Redesigning a minibinder for a sarcosine oxidase gamma subunit

The target was a sarcosine oxidase gamma subunit family protein from a Porticoccaceae bacterium.

Target sequence: MTVMERVKMLNEPMRESPLIYFHDCASGNHLPKAGTYSSIDVAPKLVVREQHYWNHLNLRGDANAEDFFQAVSRILGISLPLEPGRYNSAVGKDGMIEHSLYWLGPDEWLLISQQSAKQLENKLRETLKGHVSITDVTGGQTLLSLSGDDDAIQTVLKKSSVYNFDAWESAGDLGGRCANTTFGKTSALVSNKKNGSYDLIIRRSFSDYFALWLLDAGREFGICILGPQVIQDKISTQS

Starting binder: MREEFKKMIKSMSEKEFREFEKFFDKIARMLQELLESKDLTEEEREMVKRVKKELNSAMVYVQWLSARA

Predicted complex (target, then binder):
Amino acid sequence: MTVMERVKMLNEPMRESPLIYFHDCASGNHLPKAGTYSSIDVAPKLVVREQHYWNHLNLRGDANAEDFFQAVSRILGISLPLEPGRYNSAVGKDGMIEHSLYWLGPDEWLLISQQSAKQLENKLRETLKGHVSITDVTGGQTLLSLSGDDDAIQTVLKKSSVYNFDAWESAGDLGGRCANTTFGKTSALVSNKKNGSYDLIIRRSFSDYFALWLLDAGREFGICILGPQVIQDKISTQS
Amino acid sequence: MREEFKKMIKSMSEKEFREFEKFFDKIARMLQELLESKDLTEEEREMVKRVKKELNSAMVYVQWLSARA
């Protein structure tokens, strides 16, 4: 689904306040309908956007193996992150981020990529002489971006987690900090971005909960939810 | 003038709006890089923070308008 197709879905008769849908869904496990939501009638200070166009791969390998490190560098254009709480990124030909690689553990990374899992698996296996595990987890995860007013973002994060994201150093153009930590009553892999936004990588089965949590946590600021991000059943359940 | 701006945003194609978002992202990154500079006085740093706050608010407003179009 293109961005314009998602925008068209959001613009379907929006004369009523988006808060009507939020109000109807605030009783817990209700799934909010796709659309633009705001907790107030004025322009919101926050945007939440689901990023549909990423492939999610769990990558395992030996961080001490030179061939593994070199293969990641050659194939992805990324220096393999070797320390906790780090992610690194690489741009493609269009100058936009094509790959991001998140440290999850001593032998485990999450790769978020514009390239398909099959293409990446093939390239890595052709190059690597040692053992590597590459698992497509796209169907089980999704990526939400939280952007807007810096102070409002920090307030929402502080309401959501005991982790001190405010203590992170600023992200660079091609990398930053990440943490897999509590968020609301579940968990998220949180990362900072240089433009001031934050990414939340979450289990797809909890996407409705995350949407409702963020709407409530950002209530005083107003949130616009873009696209059909809270209705991802089509992607995860299609056979 | 304000209505003309709203009409412009609502009339953008998907590709045009994506390019506009990329331009905004570039400016946001430049402002953040400036805030990390050690060359700013405290007054200049507060001015850059204020500009960044206004830029982010404007982008949210534009995204909200586009979604309602």

All structures and binding changes here were computed predictions, and none was measured.

Mutant 1. The binder received R29Y+A67E+R68W. Arg29, in helix 2, had formed a salt bridge with target Asp173; in helix 3, Ala67 had grazed target Cys224 and Leu226, and Arg68 had no steady partner. The swaps were predicted to disfavor binding strongly, so the starting design remained the parent. Tyr29 hydrogen-bonded to target Asp173 and Lys194, Glu67 paired with target Arg49, and Trp68 reached target Gly35 and Thr36. These gains perhaps could not offset the lost salt bridge and the contacts shed as the binder shifted.

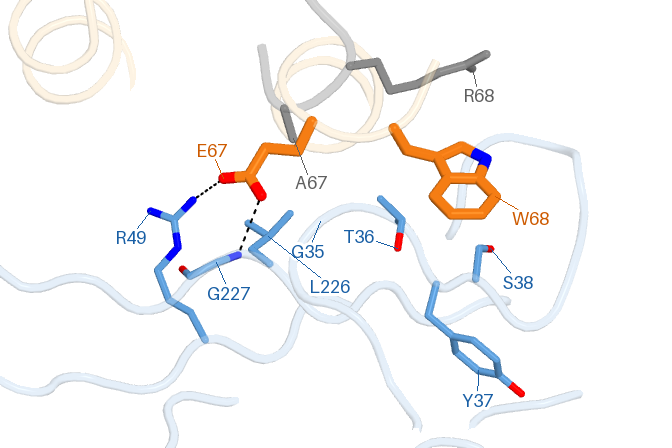
A67E and R68W near target Gly35, Thr36, Arg49 and Leu226, with old side chains gray, new ones orange and target residues blue. Each close-up shows one of several predicted models, with close polar atoms joined by dashes; the text follows the consensus of the predictions, so the two can differ.

Mutant 2. In E33D+W64V+A69Q, Glu33 of helix 2 had paired with target Lys194, Trp64 of helix 3 had covered target Val42, Ala43, Pro44 and Cys224, and terminal Ala69 had been free. The binder was now predicted to bind more readily, and this mutant became the parent. Asp33 kept the salt bridge, Val64 retained only target Cys224, and Gln69 found no partner. The binder shifted, but the contacts did not explain the gain.

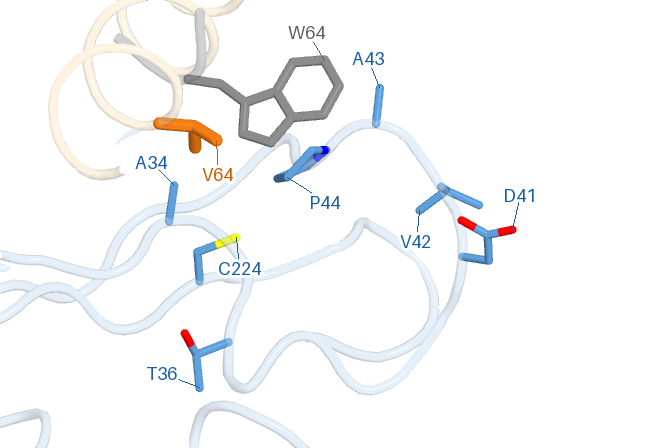
W64V beside target Val42, Ala43, Pro44 and Cys224.

Mutant 3. Next came R18I+V60A+R68A. Arg18 of helix 2 had brushed the target's tail around Gln229, Val60 of helix 3 had rested on target Pro44, Lys45 and Val47, and Arg68 had been free. In silico, the swaps raised affinity, and all were carried into a new parent. Ile18 lay against target Gln229, Ala60 against target Lys45 and Leu46, and Ala68 against target Ile40. Smaller side chains may have let helix 3 settle differently, for binder Lys52 lost its salt bridge to target Asp150 and binder Asn56 left the backbone of target Gly148.

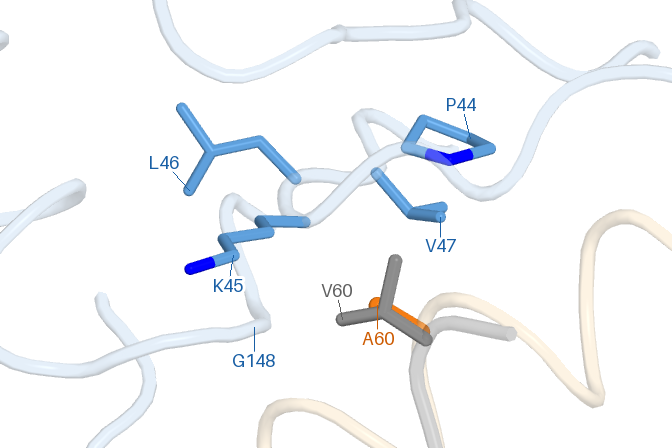
V60A near target Pro44, Lys45, Leu46 and Val47, with the old binder laid onto the new pose.

Mutant 4. S13E+E16M+A68G changed loop residue Ser13 and helix 2 residue Glu16, neither in steady contact, and Ala68, which had touched target Ile40. Predicted affinity stood far below the parent's, and the swaps were dropped. None of the new residues held the target, and binder Lys52 and Asn56 returned to their earlier partners. Glycine lacks alanine's methyl group and tends to loosen helices, so it may have unsettled the end of helix 3.

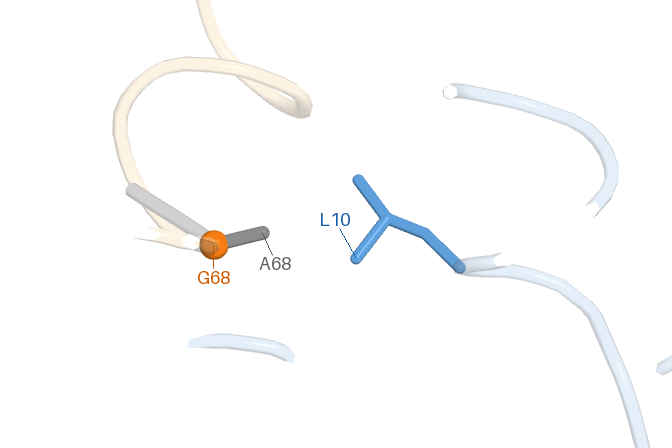
A68G with target Leu10, the old binder laid onto the new pose.

Mutant 5. M12E+Q32D+S57H replaced the free loop residue Met12, Gln32 of helix 2, which had hydrogen-bonded to target Ser170, and Ser57 of helix 3, which had touched target Asp149. The model expected binding to fall sharply, and the parent was kept. The complex could not be placed reliably, so the new contacts were unknown. Aspartate may have been too short to reach the target's Ser170, or histidine too large beside its Asp149.

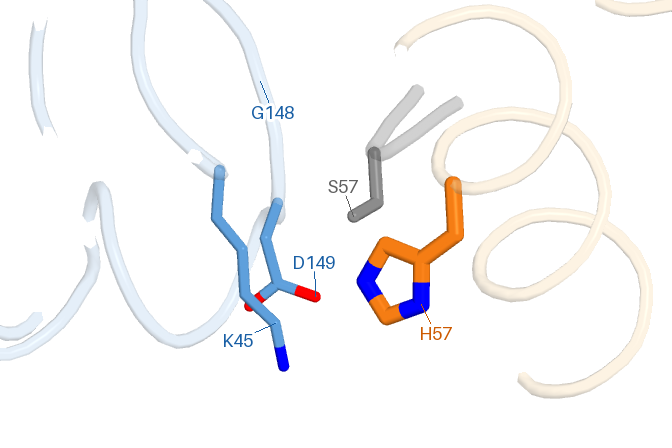
S57H overlaid on the parent's pose, near target Lys45, Gly148 and Asp149.

Mutant 6. K10E+S13N+V64W altered Lys10 of helix 1 and Ser13, both without steady contacts, and Val64, which now lay on target Pro44 and Cys224. The predicted interaction was essentially undisturbed, and the parent stayed. Trp64 added target Ala43, while binder Ala60 and Ala67 lost target Leu46 and Leu226, respectively. This patch apparently accepted either hydrophobic side chain, which cautioned against crediting W64V alone for mutant 2.

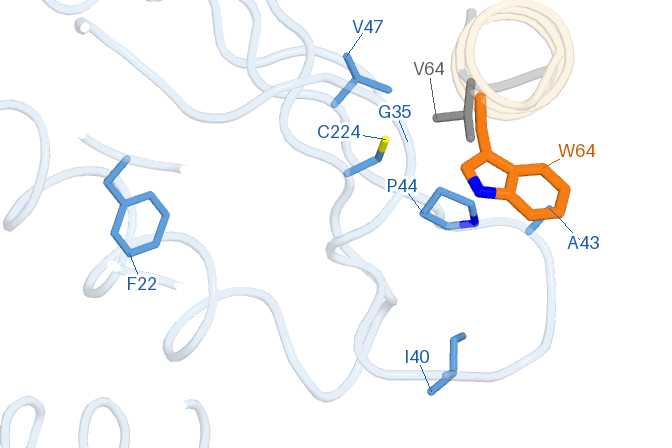
V64W beside target Ala43, Pro44 and Cys224.

Mutant 7. In S11L+K53H+N56V, Ser11 of helix 1 had been free; on helix 3, Lys53 had formed salt bridges with target Asp149 and Asp151, and Asn56 had hydrogen-bonded to the backbone of target Asn195. The combination was predicted to disfavor binding heavily and was discarded. No trustworthy arrangement emerged. Histidine is mostly uncharged and valine's side chain cannot hydrogen-bond, so both polar anchors were plausibly weakened.

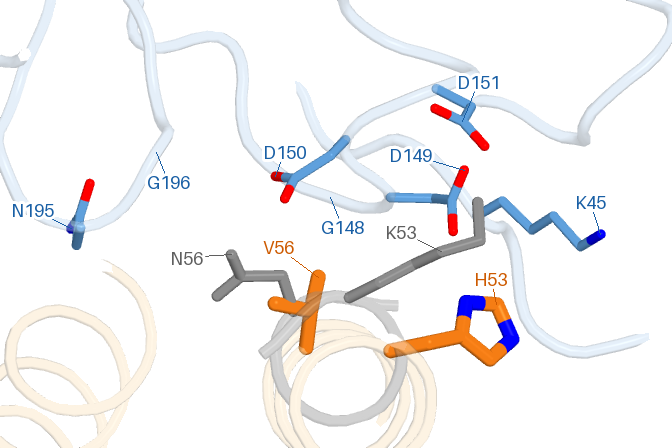
K53H and N56V near target Asp149, Asp150, Asp151 and Asn195.

Mutant 8. S13R+Q32R+K53R placed arginine at the free Ser13, at Gln32 beside target Ser170 and Lys194, and at Lys53 facing the target's aspartates. This binder was expected to bind far less readily, leaving the parent in place. Arg53 kept its salt bridges, but Arg32 only skimmed the target and lost the hydrogen bond to its Ser170 as the binder moved. That made Q32R the likelier cause, since a long cation would suit the neighborhood of target Lys194 poorly.

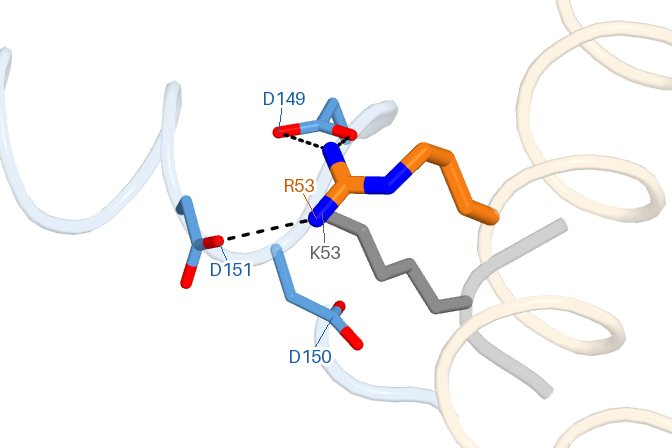
K53R facing target Asp149, Asp150 and Asp151.

Mutant 9. M8L+S11K+S13N changed Met8 and Ser11 in helix 1 and Ser13 in the following loop, none of which had steadily touched the target. In silico, affinity was little altered, and the parent was retained. The binder shifted, yet the new side chains also stayed free, suggesting that this region contributed little directly.

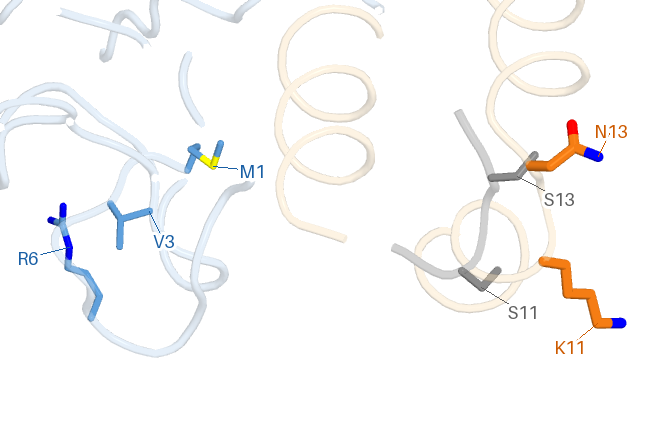
S11K and S13N with target Met1, Val3 and Arg6.

Mutant 10. E16D+A60R+A68R replaced the free Glu16 and two alanines of helix 3, Ala60 against target Lys45 and Leu46 and Ala68 against target Ile40. Computed affinity stood far below that of the parent, which was kept. The model found no convincing placement. Arg60 would have brought bulk and positive charge next to target Lys45, and Arg68 offered a poor match for an isoleucine.

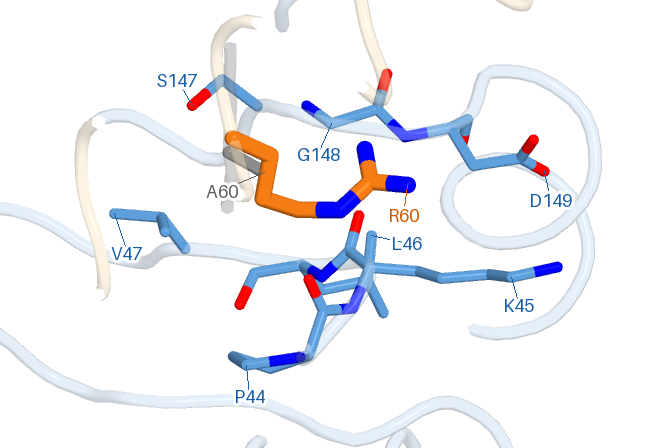
A60R overlaid on the parent's pose, near target Pro44, Lys45, Leu46 and Val47.

Mutant 11. A60F+S66Q+A67T fell entirely within helix 3, where Ala60 had met target Lys45 and Leu46, Ser66 had been free, and Ala67 had touched target Leu226. Binding was expected to fall steeply, and the swaps were set aside. The binding geometry was uncertain. Phenylalanine is uncharged, so alongside mutant 10 this suggested limited room at position 60, although neither mutant isolated that swap.

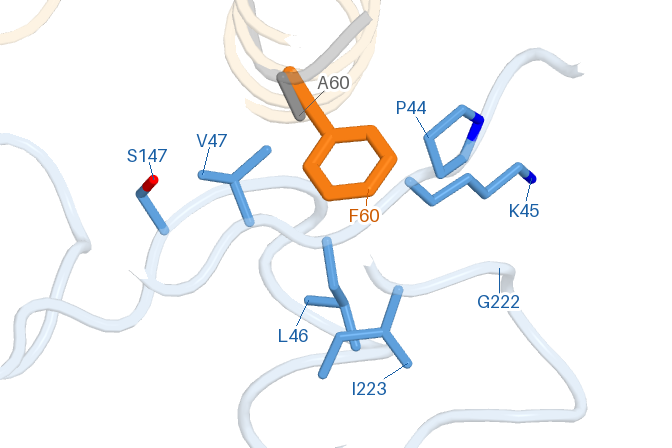
A60F overlaid on the parent's pose, near target Lys45, Leu46 and Val47.

Mutant 12. In Q32M+D33P+N56D, Gln32 had bonded to target Ser170, Asp33 to target Lys194, and Asn56 to the backbone of target Asn195. The predicted interaction was badly undermined, and the parent stood. No dependable complex was obtained, and each swap offered a possible reason. Methionine lacks glutamine's amide, proline disrupts helices, and aspartate cannot donate a hydrogen bond as asparagine does.

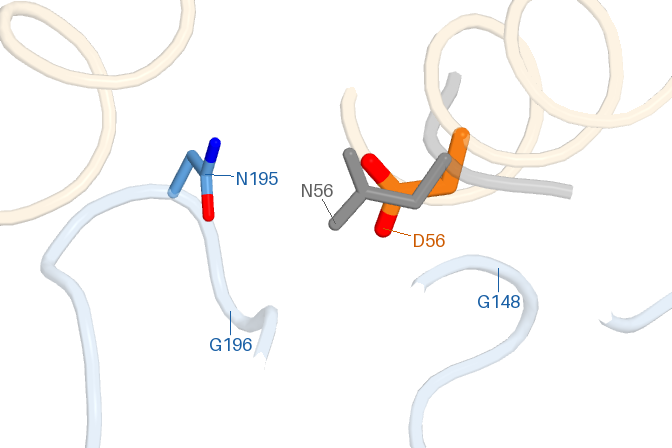
N56D overlaid on the parent's pose, near target Gly148, Asn195 and Gly196.

Mutant 13. S13D+F17Y+D25E changed the free Ser13 and two helix 2 residues, Phe17, which had grazed target Gln229, and Asp25, which had hydrogen-bonded to target Asn195. The swaps were predicted to disfavor binding strongly and were not kept. Tyr17 reached target Ile231 and Glu25 preserved the hydrogen bond, but binder Glu21 lost target Gln229 and binder Asn56 moved from target Asn195 to Gly148. The longer side chains may have nudged the binder out of its favored position.

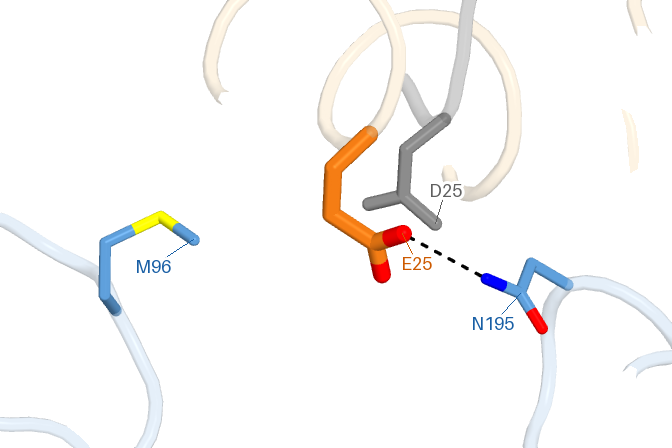
D25E near target Met96 and Asn195.

Mutant 14. E14W+F17W+S57W put tryptophan where Glu14 of helix 2 had touched target Val230, Phe17 had skimmed target Gln229, and Ser57 had met target Asp149. The binder was predicted to bind much less readily, so the parent remained. Its position could not be resolved with confidence. Crowding was a plausible cause, especially where a large ring replaced the small Ser57.

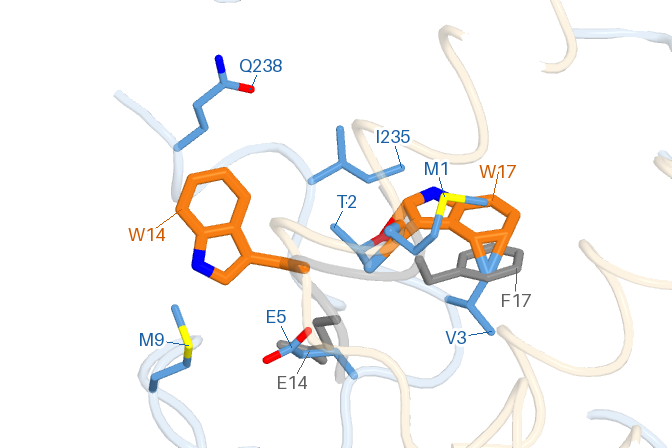
E14W and F17W with target Met1, Val3, Met9 and Ile235.

Mutant 15. S11K+D33E+V64W altered the free Ser11, Asp33, paired with target Lys194 but close to target Asp173, and Val64 on target Pro44 and Cys224. In silico, affinity was lower, and the parent was kept. Glu33 and Trp64 had the same partners as their predecessors, but the binder shifted and its Ala67 left target Leu226. Because S11K and V64W had each appeared in neutral mutants, suspicion fell tentatively on the longer acid at position 33.

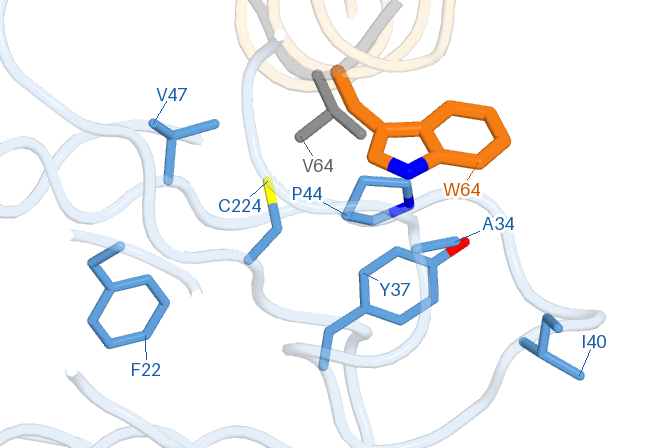
V64W near target Ile40, Pro44 and Cys224.

Mutant 16. In A28W+Y61L+Q63D, Ala28 of helix 2 had rested on target Asn195; on helix 3, Tyr61 had touched target Ala43 and Gln63 had brushed target Val47, Arg49 and Leu226. Predicted affinity stood well below the parent's, a large loss, and the swaps were dropped. No reliable contacts could be read. Trp28 may have crowded the target's Asn195 loop, while Asp63 would have put charge beside hydrophobic residues.

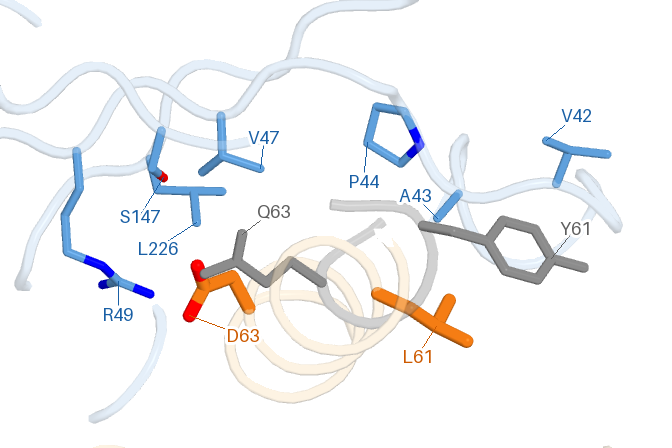
Y61L and Q63D near target Ala43, Val47, Arg49 and Leu226.

Mutant 17. E14S+D33K+S57R replaced Glu14 beside target Val230, Asp33 paired with target Lys194, and Ser57 against target Asp149. The model expected binding to fall sharply, and the parent was retained. The complex was too uncertain to interpret directly. Lys33 would have turned an attraction to target Lys194 into repulsion, and Arg57 may have been too bulky despite the nearby acids.

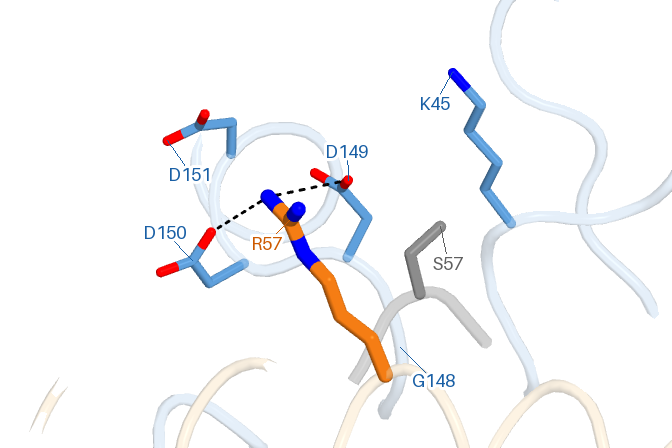
S57R near target Lys45, Asp149, Asp150 and Asp151.

The best design was mutant 3, carrying R18I+E33D+V60A+W64V+R68A+A69Q, with a confidently modelled interface and far better predicted binding than the start.

Final binder: MREEFKKMIKSMSEKEFIEFEKFFDKIARMLQDLLESKDLTEEEREMVKRVKKELNSAMAYVQVLSAAQ

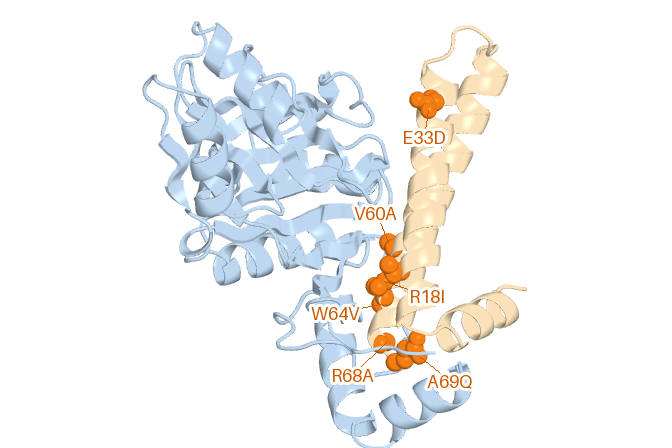
The final complex, with the target pale blue, the binder pale orange and side chains that differ from the start as orange spheres.

The predictions favored an interface carried by helices 2 and 3, though grouped swaps left each position's role an inference. On helix 2, they favored Asp25 and a small Ala28 at target Asn195, Arg29 at target Asp173, Gln32 at target Ser170, and a short acid at position 33 for target Lys194. Binder Ile18 and Glu21 met target Gln229.

On helix 3, they favored a positive charge at position 53 for target Asp149 and Asp151, Asn56 for the backbone of target Asn195, and small residues at 57 and 60. Position 64 accepted valine or tryptophan against target Pro44 and Cys224, while alanines at 67 and 68 suited target Leu226 and Ile40. The predictions argued against bulk at binder positions 28, 57 and 60, replacing the amides at 32 and 56, proline or lysine at 33, and glycine or large residues at 68.